Researcher: A threonine in a loop between helices lies at the site on our target, an Enterococcus helix-turn-helix domain-containing protein. The binder is an antibody Fv.

Target sequence: MDTLKLIEKDYATLSLEKAAKQLGYNKNYLSNIIKQKTNKNFSTLLTEQRMKQAKFLIESSTLSIGSIIELVGLKNRTNFYKKFEAIYSKTPSAFRKMTEEP

Starting Fv: VH: EVQLQQSGTVLARPGASVKMSCKASGYTFTDYLIHWVKQRPGQGLEWIGTILIQKGLKSYNQKFKGKAKLTAVTSASTAYMEVSSLTNEDSAVYYCTRQDLYSYMSFDYWGQGTSVTVSS VL: DVLMTQTPLSLPVSLGDQASISCRSSQSLLGDDGNNLLEWYLQKPGQSPKLLIYKASNLASGVPDRFSGSGSGTDFTLKISRVEAEDLGVYYCFQNYLGDTFGGGTKLEIK

Modeller: That is Thr62, which meets CDR-H3. H: and L: mark the antibody chains, numbered sequentially, and unprefixed residues are the target's. All structures and outcomes here are computational predictions, not measurements.

Researcher: What about valine in place of H:Leu57, lysine in place of H:Tyr102 and lysine in place of L:Asp100?

Modeller: Predicted affinity increases, making this candidate the incumbent. In CDR-L3, L:Lys100 gains a hydrogen bond to Ser67 and a salt bridge with Glu70, which plausibly prefers a positive neighbour. In CDR-H2, valine keeps Leu71 but loses Tyr11, while H:Lys102 in CDR-H3 remains peripheral. No mutation can be credited alone.

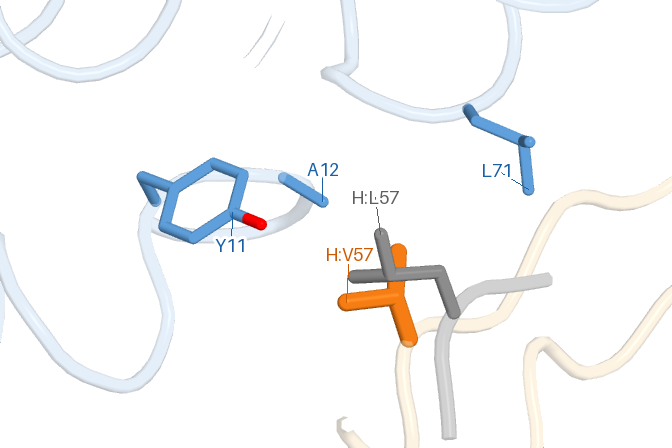
Valine in place of H:Leu57 near Tyr11, Ala12 and Leu71, with the old side chain gray, the new orange and target residues blue. These views use one predicted model apiece and draw its polar contacts as dashes; the text goes by what most predictions agree on, which may be fewer bonds.

Researcher: Isoleucine in place of H:Ser103, with tryptophan in place of L:Leu37?

Modeller: Predicted affinity decreases. Isoleucine keeps the backbone bond to Thr62, and tryptophan in CDR-L1 packs against Ser64 as leucine does. Nearby L:Asp32 loses its bond to the Ser93 backbone, perhaps disturbed by the bulk.

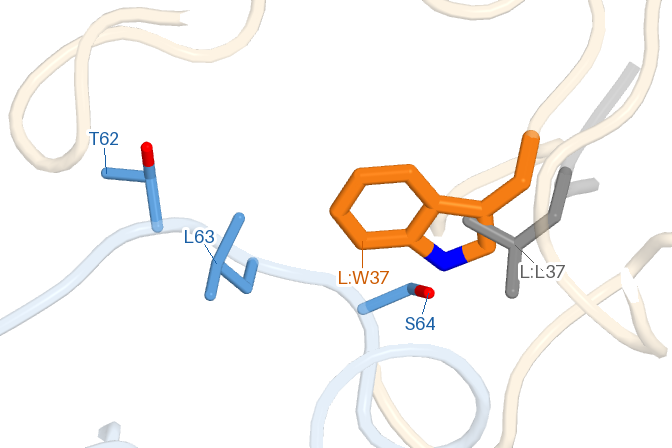
Tryptophan in place of L:Leu37, beside Thr62, Leu63 and Ser64.

Researcher: Asparagine in place of L:Asp32, leucine in place of L:Asn96 and tryptophan in place of L:Tyr97?

Modeller: There is a large decrease in predicted affinity. The aspartate hydrogen-bonds to Tyr81, Thr91 and Ser93, whereas neutral asparagine hardly reaches the surface. In CDR-L3, tryptophan rests against Arg77 without tyrosine's hydrogen bonds, and leucine retains the backbone bond to Ser64.

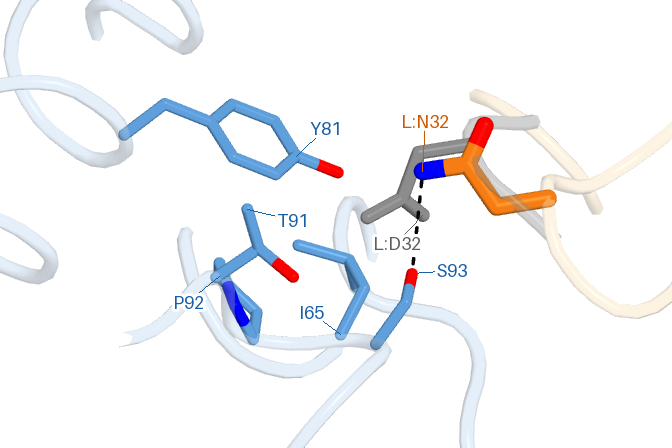
Asparagine in place of L:Asp32, near Tyr81, Thr91 and Ser93.

Researcher: Glutamate in place of both L:Asp32 and L:Asp33?

Modeller: Predicted affinity decreases sharply, despite new salt bridges to Arg77 and Arg96 respectively. The longer L:Glu32 keeps Tyr81 but abandons Thr91 and Ser93, suggesting that reach matters as well as charge.

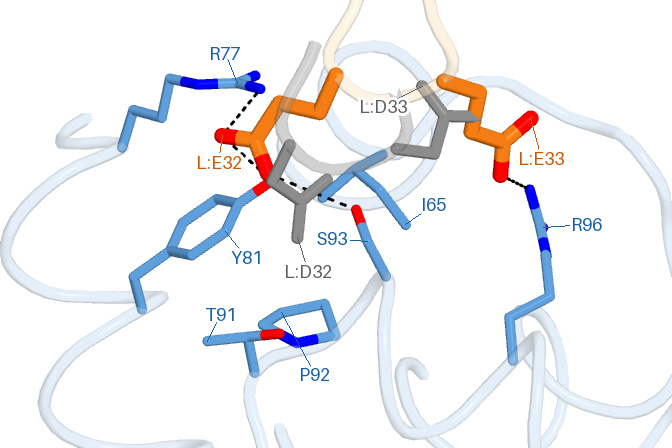
Glutamates in place of L:Asp32 and L:Asp33, with Arg77, Tyr81, Ser93 and Arg96.

Researcher: Aspartate in place of H:Tyr104, and phenylalanine in place of L:Leu37?

Modeller: This candidate's predicted affinity decreases. The tyrosine ring lies against Thr62, which the small aspartate only grazes. Phenylalanine still meets Ser64, but the bonds from L:Lys100 to Ser67 and L:Asp32 to the Ser93 backbone disappear.

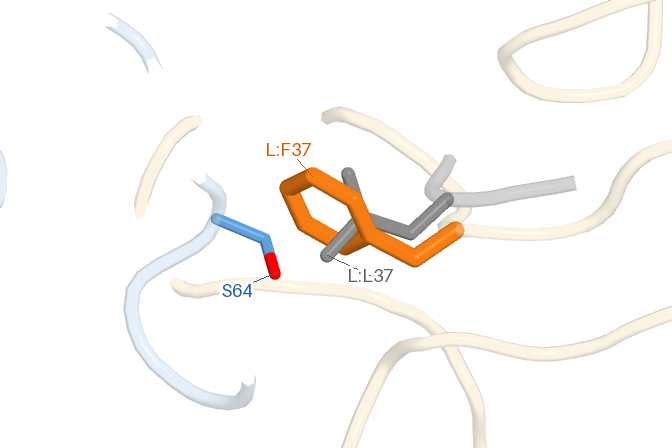
Phenylalanine in place of L:Leu37, beside Ser64.

Researcher: Serine in place of H:Thr50, with isoleucine in place of H:Ser103?

Modeller: Predicted affinity decreases steeply, and the contacts don't explain it. Either residue at H:50 in CDR-H2 only brushes Leu71, and the backbone bond from H:103 to Thr62 survives.

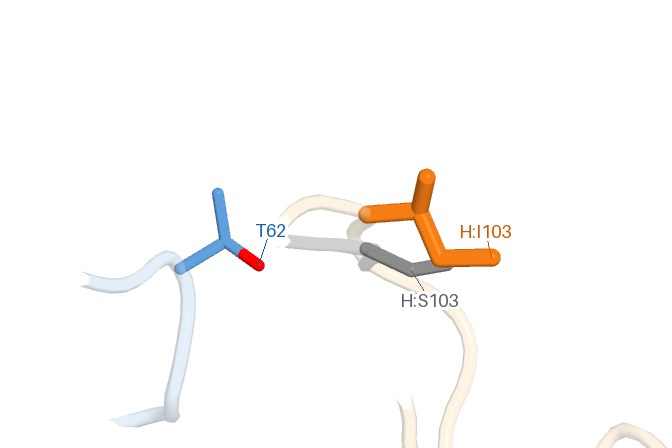
Isoleucine in place of H:Ser103, beside Thr62.

Researcher: Phenylalanine in place of H:Leu101, valine in place of H:Tyr104 and serine in place of L:Leu37?

Modeller: The result is a decrease in predicted affinity. Phenylalanine in CDR-H3 extends leucine's packing on Ser61 and Leu63 to the target's Leu57 and Ser60, but sheds a bond to Thr62. The smaller valine and serine largely lose Thr62 and Ser64 respectively.

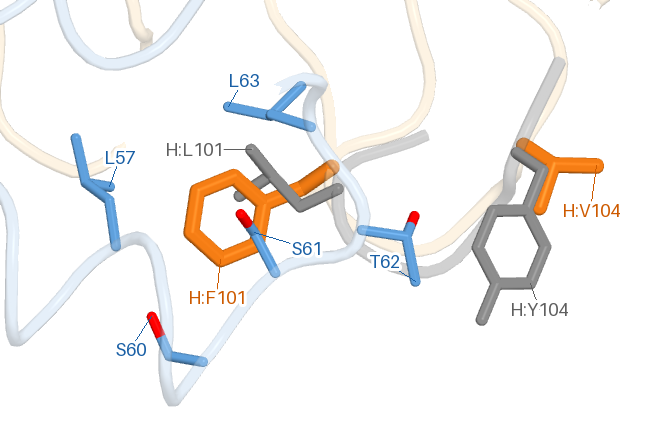
Phenylalanine in place of H:Leu101 and valine in place of H:Tyr104, near Ser61, Thr62 and Leu63.

Researcher: Tyrosine in place of H:Lys102, and arginine in place of H:Tyr104?

Modeller: Predicted affinity decreases greatly. The restored tyrosine adds a backbone bond to Thr62. Arginine preserves the packing there but approaches Arg96, where like charges probably repel.

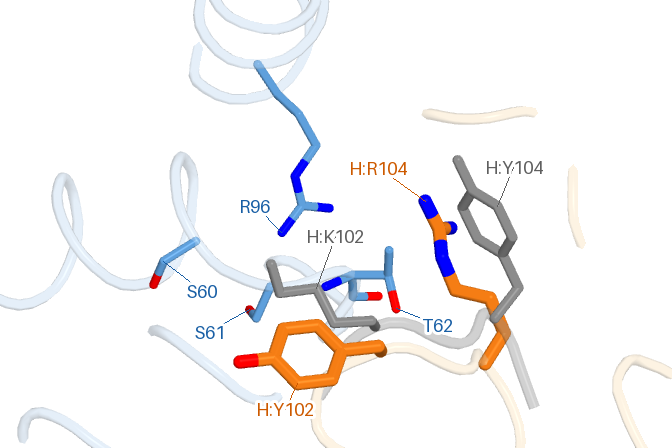
Tyrosine in place of H:Lys102 and arginine in place of H:Tyr104, near Thr62 and Arg96.

Researcher: Tyrosine in place of H:Leu101, with threonine in place of L:Asp33?

Modeller: Predicted affinity decreases heavily. The leucine engages Ser61, Thr62 and Leu63, and the aspartate skims Ser93, but their replacements cannot be placed reliably, so the cause is unclear.

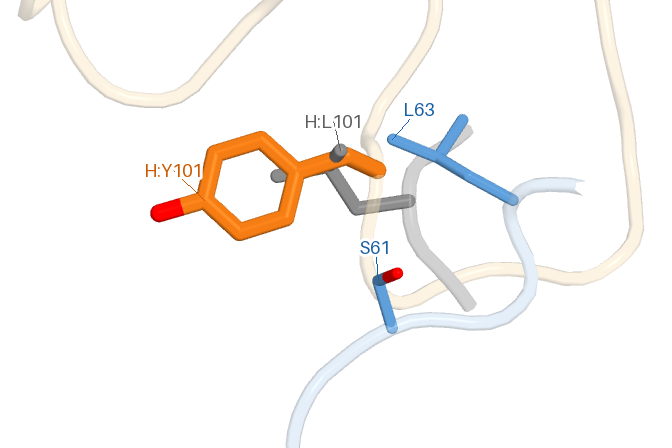
Tyrosine in place of H:Leu101, with Ser61 and Leu63.

Researcher: Leucine in place of H:Val57, and isoleucine in place of H:Leu101?

Modeller: Predicted affinity increases, and both mutations enter the incumbent. Leucine again spans Tyr11 and Leu71, a hydrophobic patch that may suit its greater reach. Isoleucine packs less on Ser61 and Leu63 but preserves the backbone bonds to Thr62.

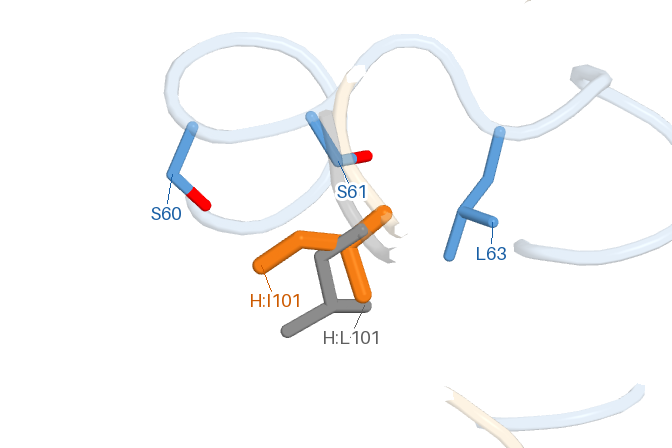
Isoleucine in place of H:Leu101, near Ser60, Ser61 and Leu63.

Researcher: Isoleucine in place of H:Tyr104, with valine in place of L:Asp32?

Modeller: A large decrease in predicted affinity follows. Valine cannot accept hydrogen bonds from the hydroxyls of Tyr81, Thr91 and Ser93, and isoleucine gives up most of the ring's contact with Thr62.

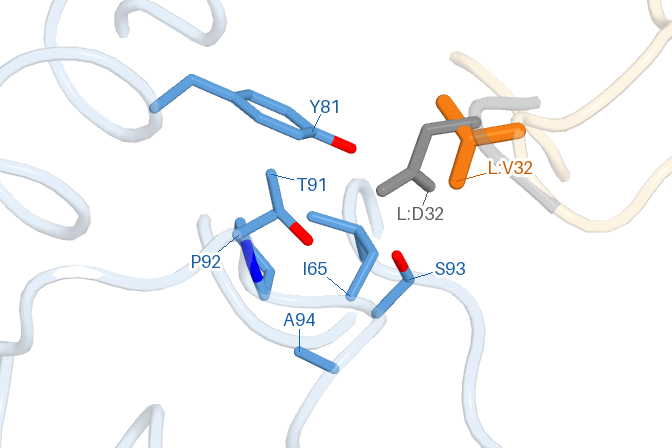
Valine in place of L:Asp32, near Tyr81, Thr91 and Ser93.

Researcher: Tyrosine in place of H:Ile101, and phenylalanine in place of L:Leu98?

Modeller: Predicted affinity is about unchanged, so the incumbent stays. Tyrosine keeps the Thr62 bonds and adds packing on Ser61, so a ring can fit here. Phenylalanine in CDR-L3 turns glancing contact into packing on Gly66, Ile69, Glu70 and Arg77, without net benefit.

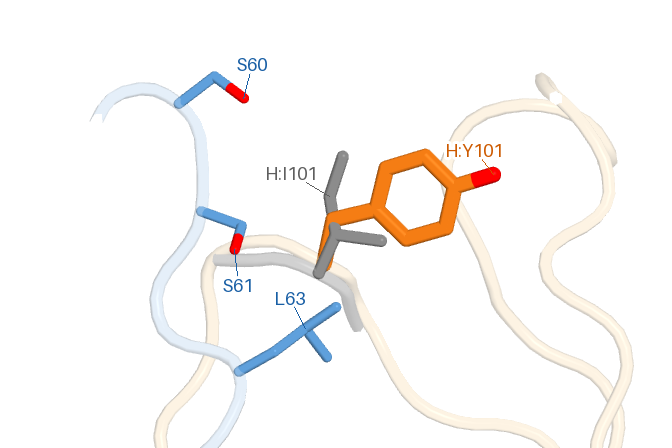
Tyrosine in place of H:Ile101, near Ser60, Ser61 and Leu63.

Researcher: Arginine in place of H:Leu57, with valine in place of L:Tyr97?

Modeller: Predicted affinity decreases markedly. Arginine hydrogen-bonds to Tyr11 but leaves Leu71. Valine loses tyrosine's bonds and packing at Arg77, while L:Asp32 pairs with that arginine at the expense of bonds to Thr91 and Ser93.

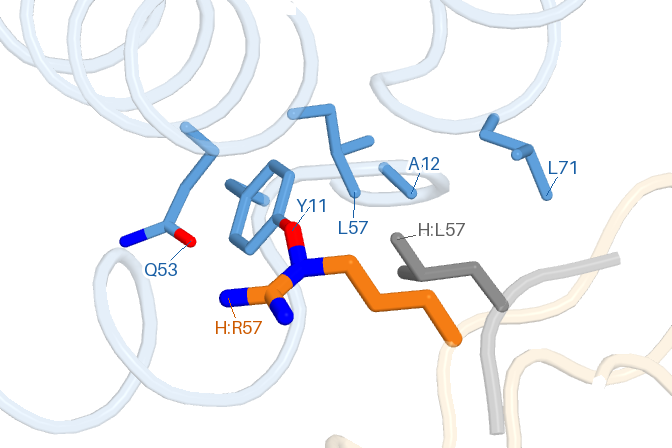
Arginine in place of H:Leu57, near Tyr11 and Leu71.

Researcher: Phenylalanine in place of L:Tyr97, and arginine in place of L:Lys100?

Modeller: Predicted affinity holds about level, and neither is kept. Phenylalanine packs against Arg77 without hydrogen bonds, suggesting the ring matters more than the hydroxyl. Arginine bonds to Ser67 as lysine does.

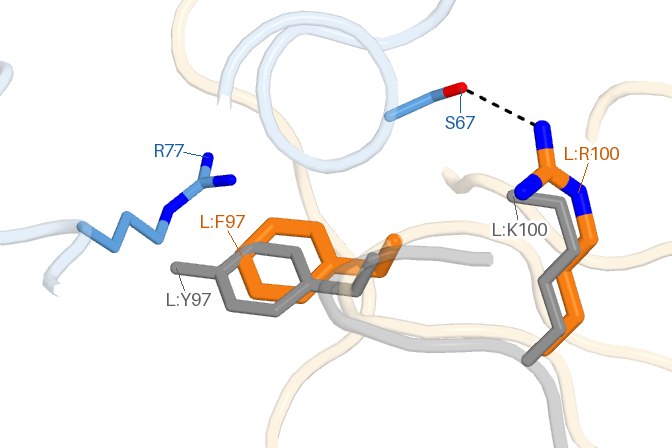
Phenylalanine in place of L:Tyr97 and arginine in place of L:Lys100, with Ser67 and Arg77.

Researcher: Phenylalanine in place of both H:Leu57 and H:Ile101?

Modeller: Here predicted affinity decreases sharply, although packing broadens. Both rings reach the target's Leu57 and may crowd each other. H:Phe101 again loses a bond to Thr62.

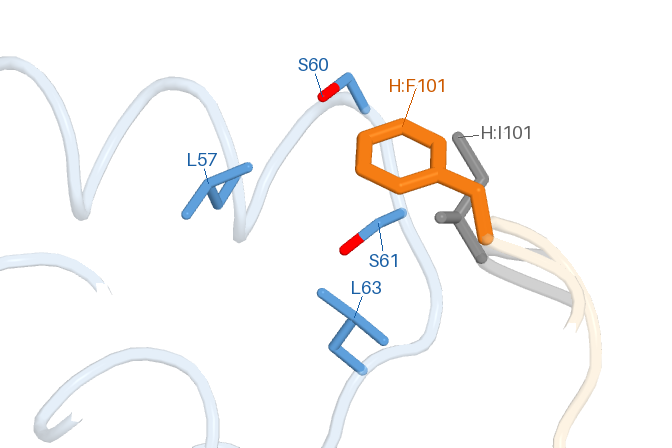
Phenylalanine in place of H:Ile101, near the target's Leu57, Ser60, Ser61 and Leu63.

Researcher: Lysine in place of H:Asp100, with aspartate in place of L:Asn96?

Modeller: Predicted affinity increases, giving a new incumbent. L:Asp96 keeps the backbone bond to Ser64 and adds side-chain bonds to Ser64 and Ser67, whose hydroxyls suit a carboxylate. In CDR-H3, H:Asp100 has no lasting contact, but lysine bonds to the Pro102 backbone, while H:Lys102 engages Glu101 and H:Tyr104 meets Glu100. The charge reversal may attract this acidic tail.

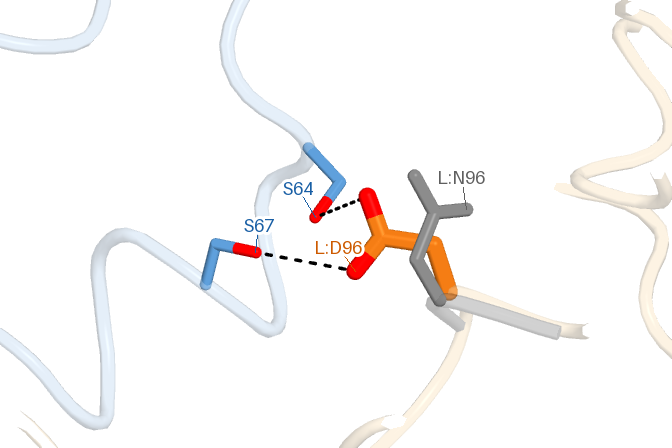
Aspartate in place of L:Asn96, with Ser64 and Ser67.

Researcher: Which design is best overall?

Modeller: That one, with a confidently modelled interface and predicted affinity far above the start. It carries H:Lys100, H:Ile101, H:Lys102, L:Asp96 and L:Lys100.

Final Fv: VH: EVQLQQSGTVLARPGASVKMSCKASGYTFTDYLIHWVKQRPGQGLEWIGTILIQKGLKSYNQKFKGKAKLTAVTSASTAYMEVSSLTNEDSAVYYCTRQKIKSYMSFDYWGQGTSVTVSS VL: DVLMTQTPLSLPVSLGDQASISCRSSQSLLGDDGNNLLEWYLQKPGQSPKLLIYKASNLASGVPDRFSGSGSGTDFTLKISRVEAEDLGVYYCFQDYLGKTFGGGTKLEIK

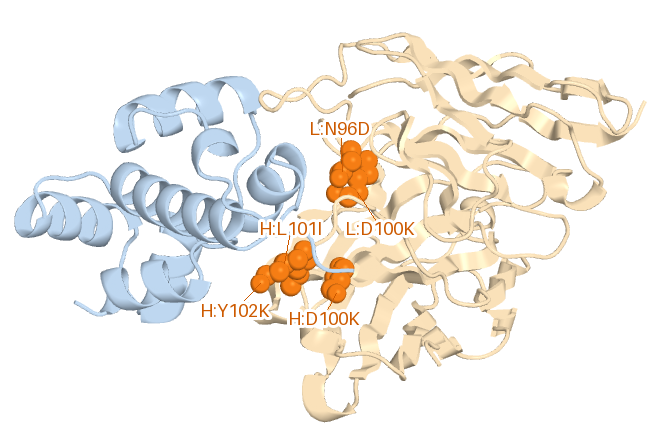
The final complex, target pale blue and binder pale orange, with side chains that differ from the start as orange spheres.

Researcher: What does this target want from a binder?

Modeller: The mutations come in groups, so individual roles are inferred. The predictions favor short carboxylates facing hydroxyls: L:Asp32 at Tyr81 and Ser93, and L:Asp96 at Ser64 and Ser67. They favor backbone bonds to Thr62 from H:Ile101 and H:Ser103, with H:Tyr104 alongside, and lysines at H:100 and H:102 facing the acidic tail. L:100 suits a positive side chain near Ser67 and Glu70, L:97 a tyrosine or phenylalanine against Arg77, and H:57 an aliphatic side chain on Leu71.

They disfavor lengthening or neutralizing L:Asp32, replacing H:Tyr104 or L:Leu37, isoleucine at H:103, positive charge beside Arg96, and adding bulky rings merely to gain contact.